Mutating a minibinder against integration host factor subunit alpha

The binder covered a broad, mostly hydrophobic surface of bacterial integration host factor subunit alpha, running across the target's N-terminal helices and onto the adjoining strands. The starting design was a 73-residue minibinder with four helices.

Target sequence: MTKADLIESVYLTTGFSKKESAAIVEMVFDLMKNTLETGEKIKIAGFGNFVVKEKASRRGRNPQTGDEIEISARKILTFKPSQVLKASINGEDE

Starting binder: MSEEEFKRRAFDLFLAMKNGASAEEIMNRLRAVRTADEVAVAASALLGVAMSPEGKISPEQFGRIFMEDYENQ

A model of the two together, with the target as the first chain:
């Protein structure tokens, strides 16, 4: 599933044009990205949290070569599902 | 923002997107978004639209799609 599939989903559900549906998806994603880049969380009730975590520099080892490598500090986007979403994934009813 | 207010605003935007508002009105509302809570409301409404029977995007798929888009930018 890709962003193009999400845009198609919006198009089919709303009846906006494909161009309008794409613009709306891009606007929401850009808002989310900008928020995360400032260090804030995005908390969506019933779904979960997007969080950017900063990982400190550390030394590691390439398991293929045995060479010591430096893993530089970086920001990692994580998603933590809510308990509601976890329950939905495991216990679906029709 | 309280959880009740969040749910109210998310549902209002979801309904507007699905049945009530033009795309231009939706885009104008999105241009007015300022806070992380408001961004979360917009994301929640978009998720609701995507999860509709016509759209068939699961919540897990929505999250994965965004994660991949973030990592490619």
């Amino acid at each position: 599933m890709t962003k193009a599939d999400l845009i198609e989903s919006v198009y089919l559900t709303t009846g906006f044009s494909k161009k309008e549906s794409a613009a709306i998806v891009e606007m929401v994603f850009d808002l989310m990205k900008n928020t995360l880049e400032t260090g804030e969380k995005i908390k969506i009730a019933g779904f979960g949290n997007f969080v950017v975590k900063e990982k400190a520099s550390r030394r590691g080892r390439n398991p293929q070569t045995g060479d010591e490598i430096e893993i530089s500090a970086r920001k990692i986007l994580t998603f933590k599902p809510s308990q509601v979403l976890k329950a939905s994934i495991n216990g679906e009813d029709e | 923002m309280s959880e009740e207010e969040f749910k109210r605003r998310a549902f209002d935007l979801f309904l507007a997107m699905k049945n009530g508002a033009s795309a231009e009105e939706i885009m104008n509302r999105l241009r007015a978004v300022r806070t992380a809570d408001e961004v979360a409301v917009a994301a929640s409404a978009l998720l609701g639209v995507a999860m509709s029977p016509e759209g068939k995007i699961s919540p897990e798929q929505f999250g994965r799609i965004f994660m991949e888009d973030y990592e490619n930018q």

All structures and outcomes here are predictions, with no affinity measurements behind them. Each variant was built on and compared with the current lead, initially the starting design. Mutations always refer to the binder.

Isoleucine 57 to leucine, glutamate 60 to phenylalanine and isoleucine 65 to methionine were together predicted to be neutral. Loop residue Leu57 still lay against target Leu6 and Ser9. In helix 4, Phe60 settled onto target Ile89, which the glutamate had only grazed, while Met65 lost target Lys3 and Phe29. Gains and losses may have cancelled, and the lead stayed.

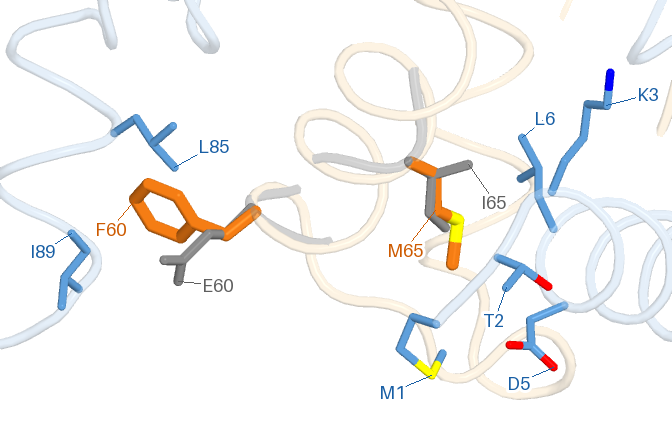
Isoleucine 65 to methionine and glutamate 60 to phenylalanine near target Met1, Leu6 and Ile89, with old side chains gray, new ones orange and target residues blue. The close-ups each come from a single predicted structure, whose polar contacts are dashed; the discussion ignores those that don't recur across predictions.

Methionine 17 to tyrosine with serine 22 to isoleucine was predicted to be deleterious. Tyr17, in helix 1, made fuller contact with target Thr14, Phe16 and Ile24, while loop residue 22 still only brushed target Phe16. Binder Lys18 left target Thr13, but the contacts offer no clear explanation.

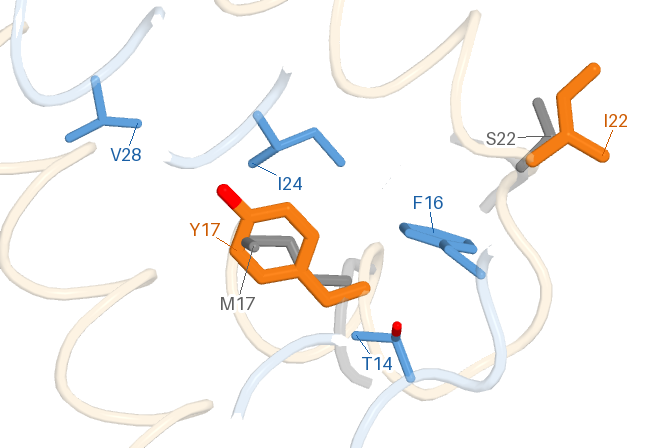
Methionine 17 to tyrosine and serine 22 to isoleucine, with target Thr14, Phe16 and Ile24.

The pairing of valine 39 to threonine and glutamate 60 to leucine was predicted to be beneficial, and became the current lead. Threonine resembles valine in shape, so this helix 3 residue kept its packing on target Leu31 and Met32 while adding a hydrogen bond to target Thr35. Leu60 gave target Ile89 a nonpolar partner. Phenylalanine had done that too in a neutral variant, and neither mutation can be credited alone.

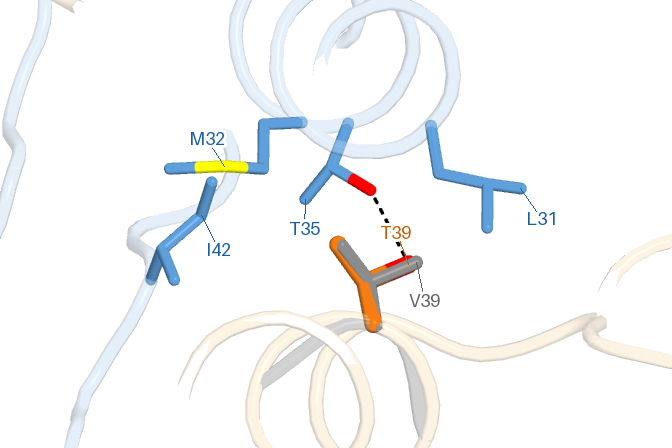
Valine 39 to threonine, with target Leu31, Met32 and Thr35.

Alanine 23 to valine plus leucine 30 to isoleucine, both in helix 2, was predicted to be neutral and was not kept. Val23 touched target Phe16 and Glu20 as alanine had. Ile30 lost target Ile24 but retained Met27, Val28 and Leu31, suggesting that this greasy patch accepts more than one aliphatic shape.

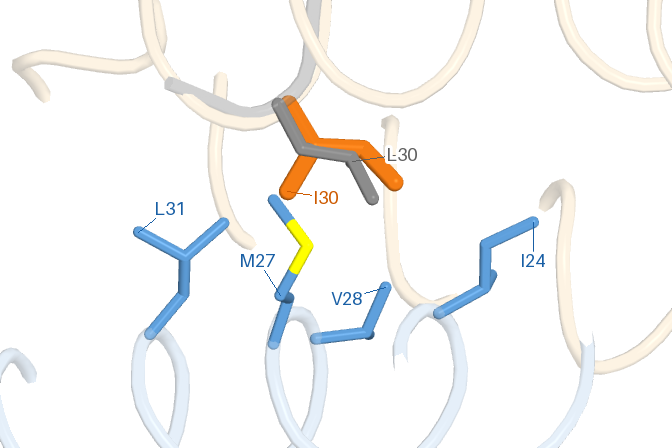
Leucine 30 to isoleucine, with target Ile24, Met27, Val28 and Leu31.

A variant combining aspartate 37 to serine, glycine 48 to lysine and glycine 63 to arginine was predicted to be beneficial, and all three were carried forward. In helix 4, Gly63 had barely reached target Phe47 and Phe50, whereas Arg63 lay against target Phe50 and Phe79. Arginine's long chain and flat, charged tip suit aromatic rings. Positions 37 and 48, in helix 3, had no steady target contact before or after, but replacing glycines could have stabilized the helices, so the credit remains shared.

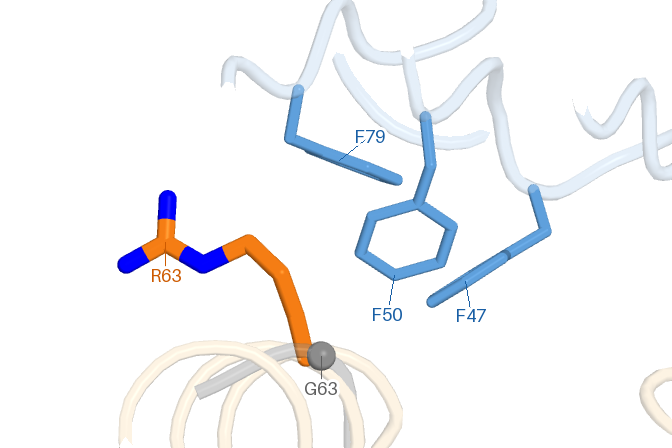
Glycine 63 to arginine, with target Phe47, Phe50 and Phe79.

Arginine 64 to methionine and isoleucine 65 to tryptophan were predicted to be deleterious as a pair. Position 64, in helix 4, stayed clear of the target. Trp65 hydrogen-bonded to the backbone of target Met1 and reached Asp5, but gave up target Lys3 and Phe29. Methionine had lost those partners in a neutral variant, so tryptophan's bulk, or the mutation at 64, may have mattered more.

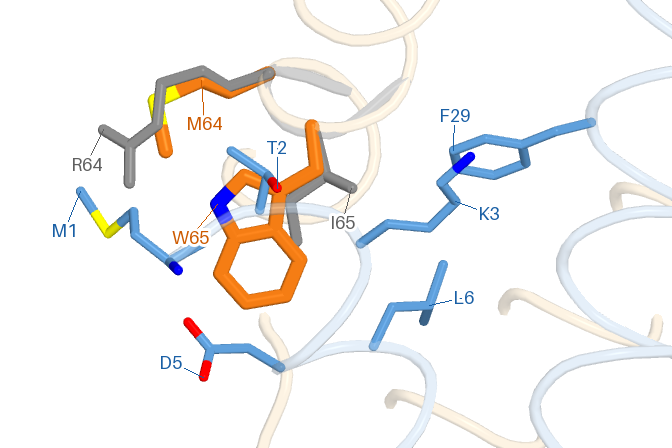
Isoleucine 65 to tryptophan and arginine 64 to methionine, with target Met1, Lys3, Asp5 and Phe29.

Alanine 21 to methionine with glutamine 61 to tryptophan was predicted to be strongly deleterious. Loop residue 21 remained at the fringe of target Phe16. In helix 4, Gln61 had rested on target Met1, but Trp61 found no steady partner. Binder Leu46 also lost target Phe29 and binder Pro59 lost target Phe47, hinting that the large ring disturbed the surrounding fit.

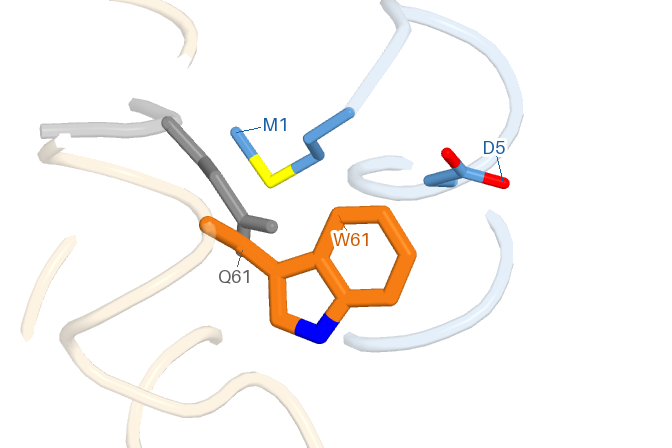
Glutamine 61 to tryptophan, with target Met1 and Asp5.

For serine 22 to proline and valine 49 to leucine, the effect was predicted to be neutral, leaving the lead unchanged. Pro22 barely met target Phe16, like the serine. In helix 3, Val49 had packed on target Val10 and Thr13 and made a backbone hydrogen bond to the latter; Leu49 touched target Thr14 instead. New contacts from binder Met17 and Ala42 may have compensated.

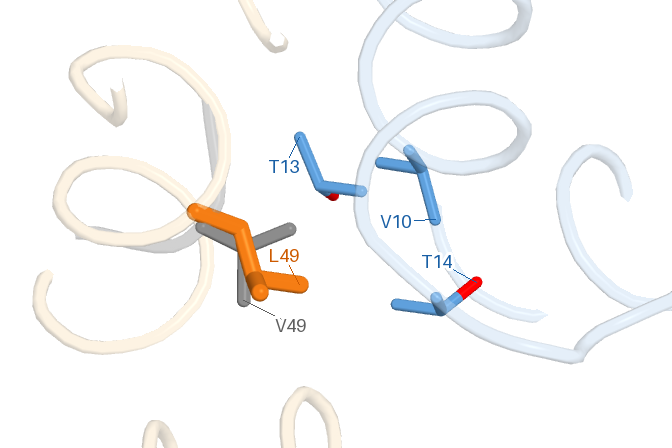
Valine 49 to leucine, with target Val10, Thr13 and Thr14.

Alanine 42 to threonine together with glycine 55 to aspartate was predicted to be deleterious. Thr42, in helix 3, pressed more closely on target Val28. Loop residue Gly55 had made backbone hydrogen bonds to target Ser9 and Thr13, and Asp55 lost them. Glycine permits backbone angles that other residues disfavor, which this loop may need.

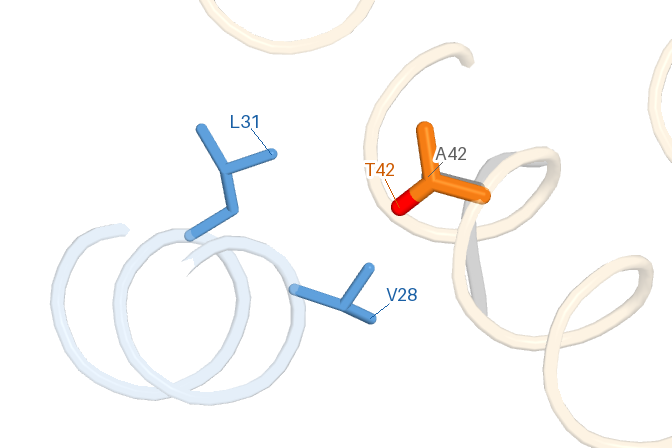
Alanine 42 to threonine, with target Val28 and Leu31.

The combination of arginine 31 to phenylalanine, arginine 63 to lysine and glutamine 73 to isoleucine was predicted to be strongly deleterious. In the lead, Arg31 in helix 2 skimmed target Met27, Arg63 covered target Phe50 and Phe79, and terminal Gln73 touched target Lys33. The variant could not be placed reliably on the target, so its contacts cannot identify the cause.

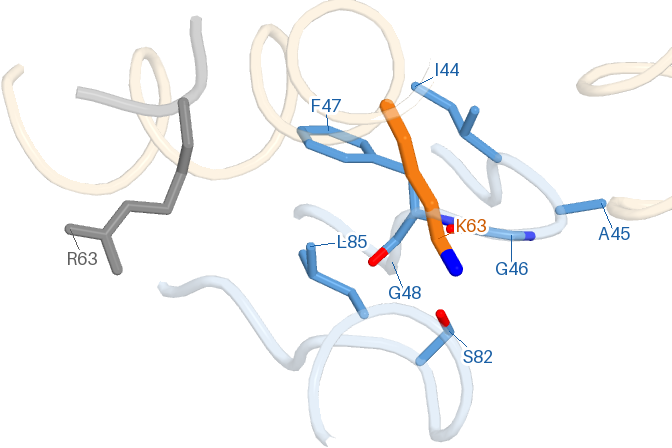
Arginine 63 to lysine, with the variant laid onto the earlier design's pose near target Ile44, Phe47 and Leu85.

Methionine 17 to alanine, alanine 21 to glutamate and arginine 63 to isoleucine were jointly predicted to be strongly deleterious. Ala17 sat against target Phe16, which Glu21 hardly reached. Ile63 kept target Phe50 and Phe79 and added Phe47, but binder Met67 lost both Phe50 and Phe79. Touching the rings was evidently insufficient. Arginine's shape or charge may matter, although the other mutations cloud that inference.

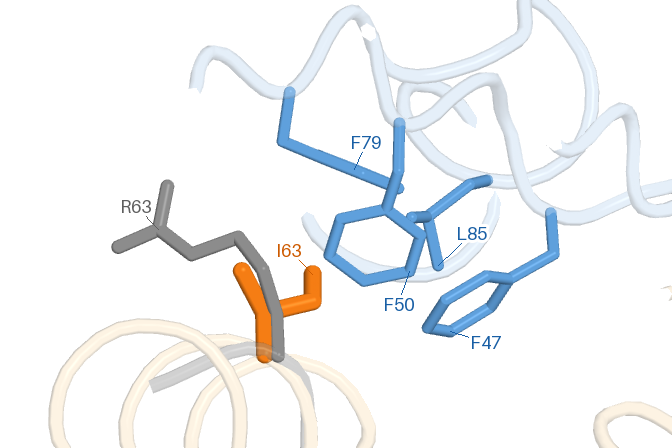
Arginine 63 to isoleucine, with target Phe47, Phe50 and Phe79.

Phenylalanine 62 to alanine with phenylalanine 66 to tyrosine, both in helix 4, was predicted to be strongly deleterious. Phe62 had packed against target Leu6, Phe29 and Phe47, and Phe66 among target Phe29, Met32, Lys33, Leu36, Phe50 and Leu77. Neither replacement held a steady contact, and the binder shifted position. Removing one ring and adding a hydroxyl to the other probably undid a hydrophobic anchor.

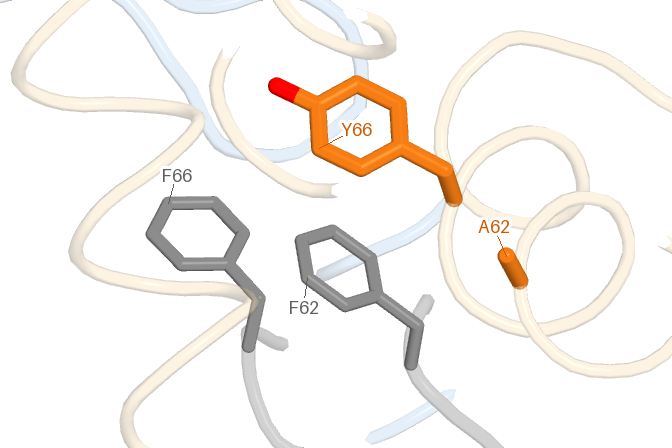
Phenylalanine 66 to tyrosine and phenylalanine 62 to alanine, with the old binder laid onto the new pose and no target residue close enough to draw.

Arginine 64 to glutamate, methionine 67 to phenylalanine and tyrosine 70 to tryptophan, all in helix 4, were predicted to be neutral and were not adopted. Glu64 stayed off the target, and Phe67 kept methionine's partners, target Phe50, Leu77, Thr78 and Phe79. Trp70 traded a hydrogen bond to target Glu37 for packing on that residue and Leu36. This end of the helix appeared to have room for larger rings.

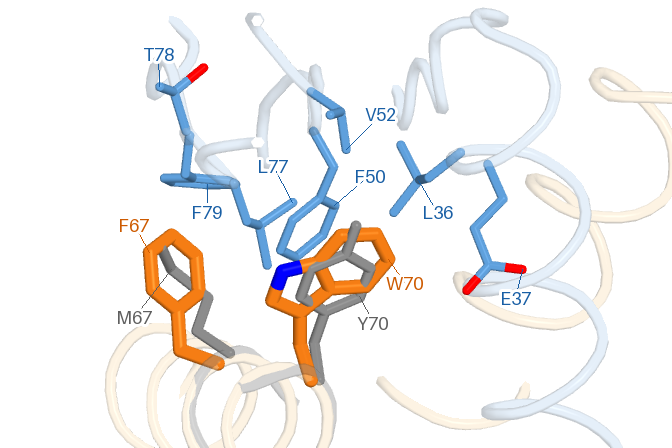
Tyrosine 70 to tryptophan and methionine 67 to phenylalanine, with target Leu36, Glu37, Phe50 and Leu77.

Alanine 43 to methionine plus phenylalanine 66 to aspartate was predicted to be strongly deleterious. Met43, in helix 3, reached beyond target Met32 to Val28, Phe29 and Ile44. Asp66 lost all of the phenylalanine's packing, and binder Pro59 left target Phe47 and Leu85. A small, charged side chain likely suits this nonpolar pocket poorly, though crowding by Met43 could have contributed.

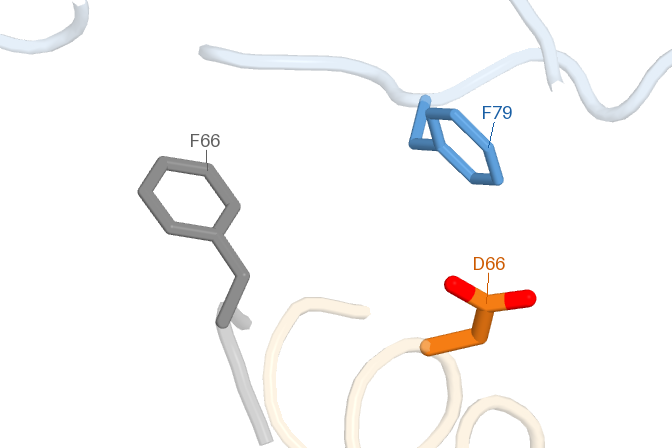
Phenylalanine 66 to aspartate, with the old binder laid onto the new pose and target Phe79 drawn.

A variant with leucine 30 to valine and threonine 39 to methionine was predicted to be neutral, so the lead stood. Val30, like isoleucine earlier, gave up only target Ile24. Met39 kept target Leu31 and Met32 and replaced the hydrogen bond to target Thr35 with packing on Thr35 and Ile42. That bond therefore seemed replaceable by nonpolar contact.

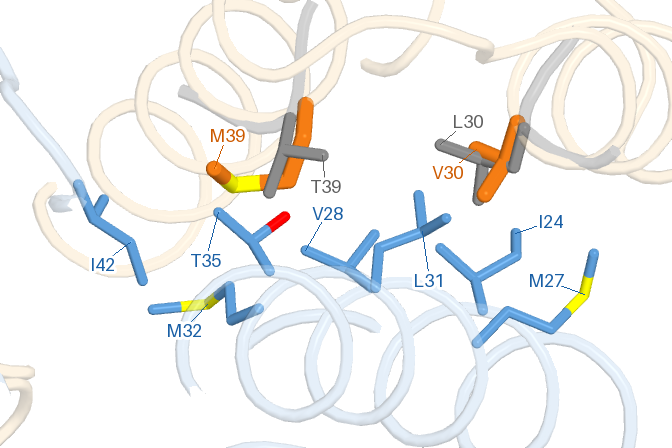
Threonine 39 to methionine and leucine 30 to valine, with target Ile24, Leu31, Thr35 and Ile42.

Phenylalanine 6 to leucine and alanine 23 to glutamine were predicted to be neutral together, and were not kept. In helix 1, Leu6 lost the ring's contacts with target Ile44 and Ala45 and only grazed target Lys43. Gln23 retained target Phe16 and Glu20, added Ile24 and hydrogen-bonded to the Glu20 backbone, perhaps offsetting the loss.

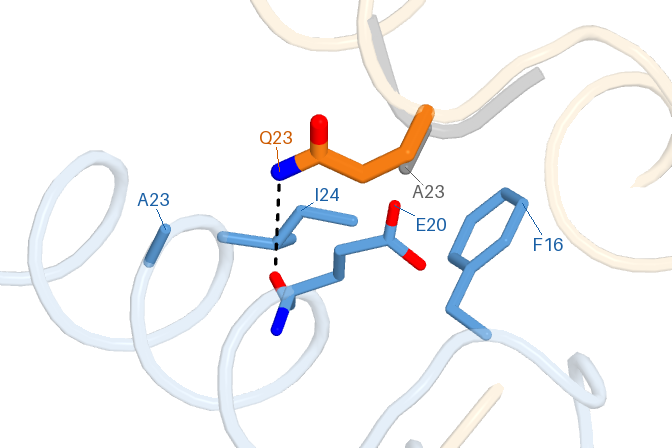
Alanine 23 to glutamine, with target Phe16, Glu20 and Ile24.

The best design overall carried aspartate 37 to serine, valine 39 to threonine, glycine 48 to lysine, glutamate 60 to leucine and glycine 63 to arginine. Together these were predicted to be strongly beneficial relative to the start, with a confidently modelled interface.

Final binder: MSEEEFKRRAFDLFLAMKNGASAEEIMNRLRAVRTASETAVAASALLKVAMSPEGKISPLQFRRIFMEDYENQ

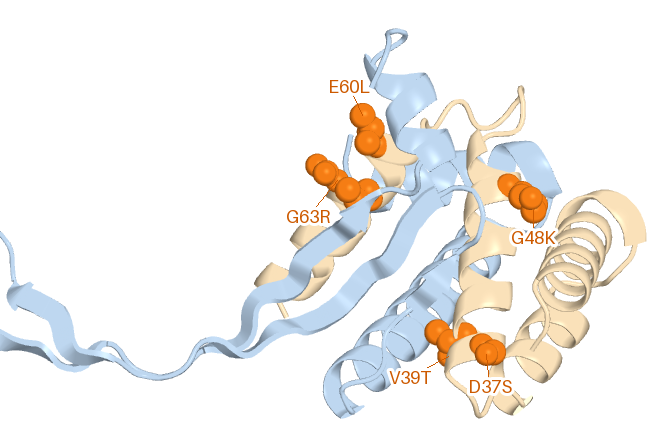
The final complex, with the target pale blue, the binder pale orange and side chains that differ from the start as orange spheres.

Against this target, the predictions favor a hydrophobic core on binder helix 4, with Phe62 and Phe66 against target Phe29 and its nonpolar neighbors, and Arg63 across target Phe50 and Phe79. They also favor Gly55 for backbone bonds to target Ser9 and Thr13, and leucine at binder position 60 beside target Ile89. Binder Asp69, never mutated, supplied salt bridges to target Lys3 and Lys33. There was latitude for aliphatic residues at binder position 30, threonine or methionine at 39, and large hydrophobic or aromatic residues at 67 and 70. Bearing in mind that mutations always came in groups, the predictions argue against polar groups at binder position 66, shrinking 62, replacing Gly55 or Arg63, and placing tryptophan at 61 or 65 beside the target's N-terminus.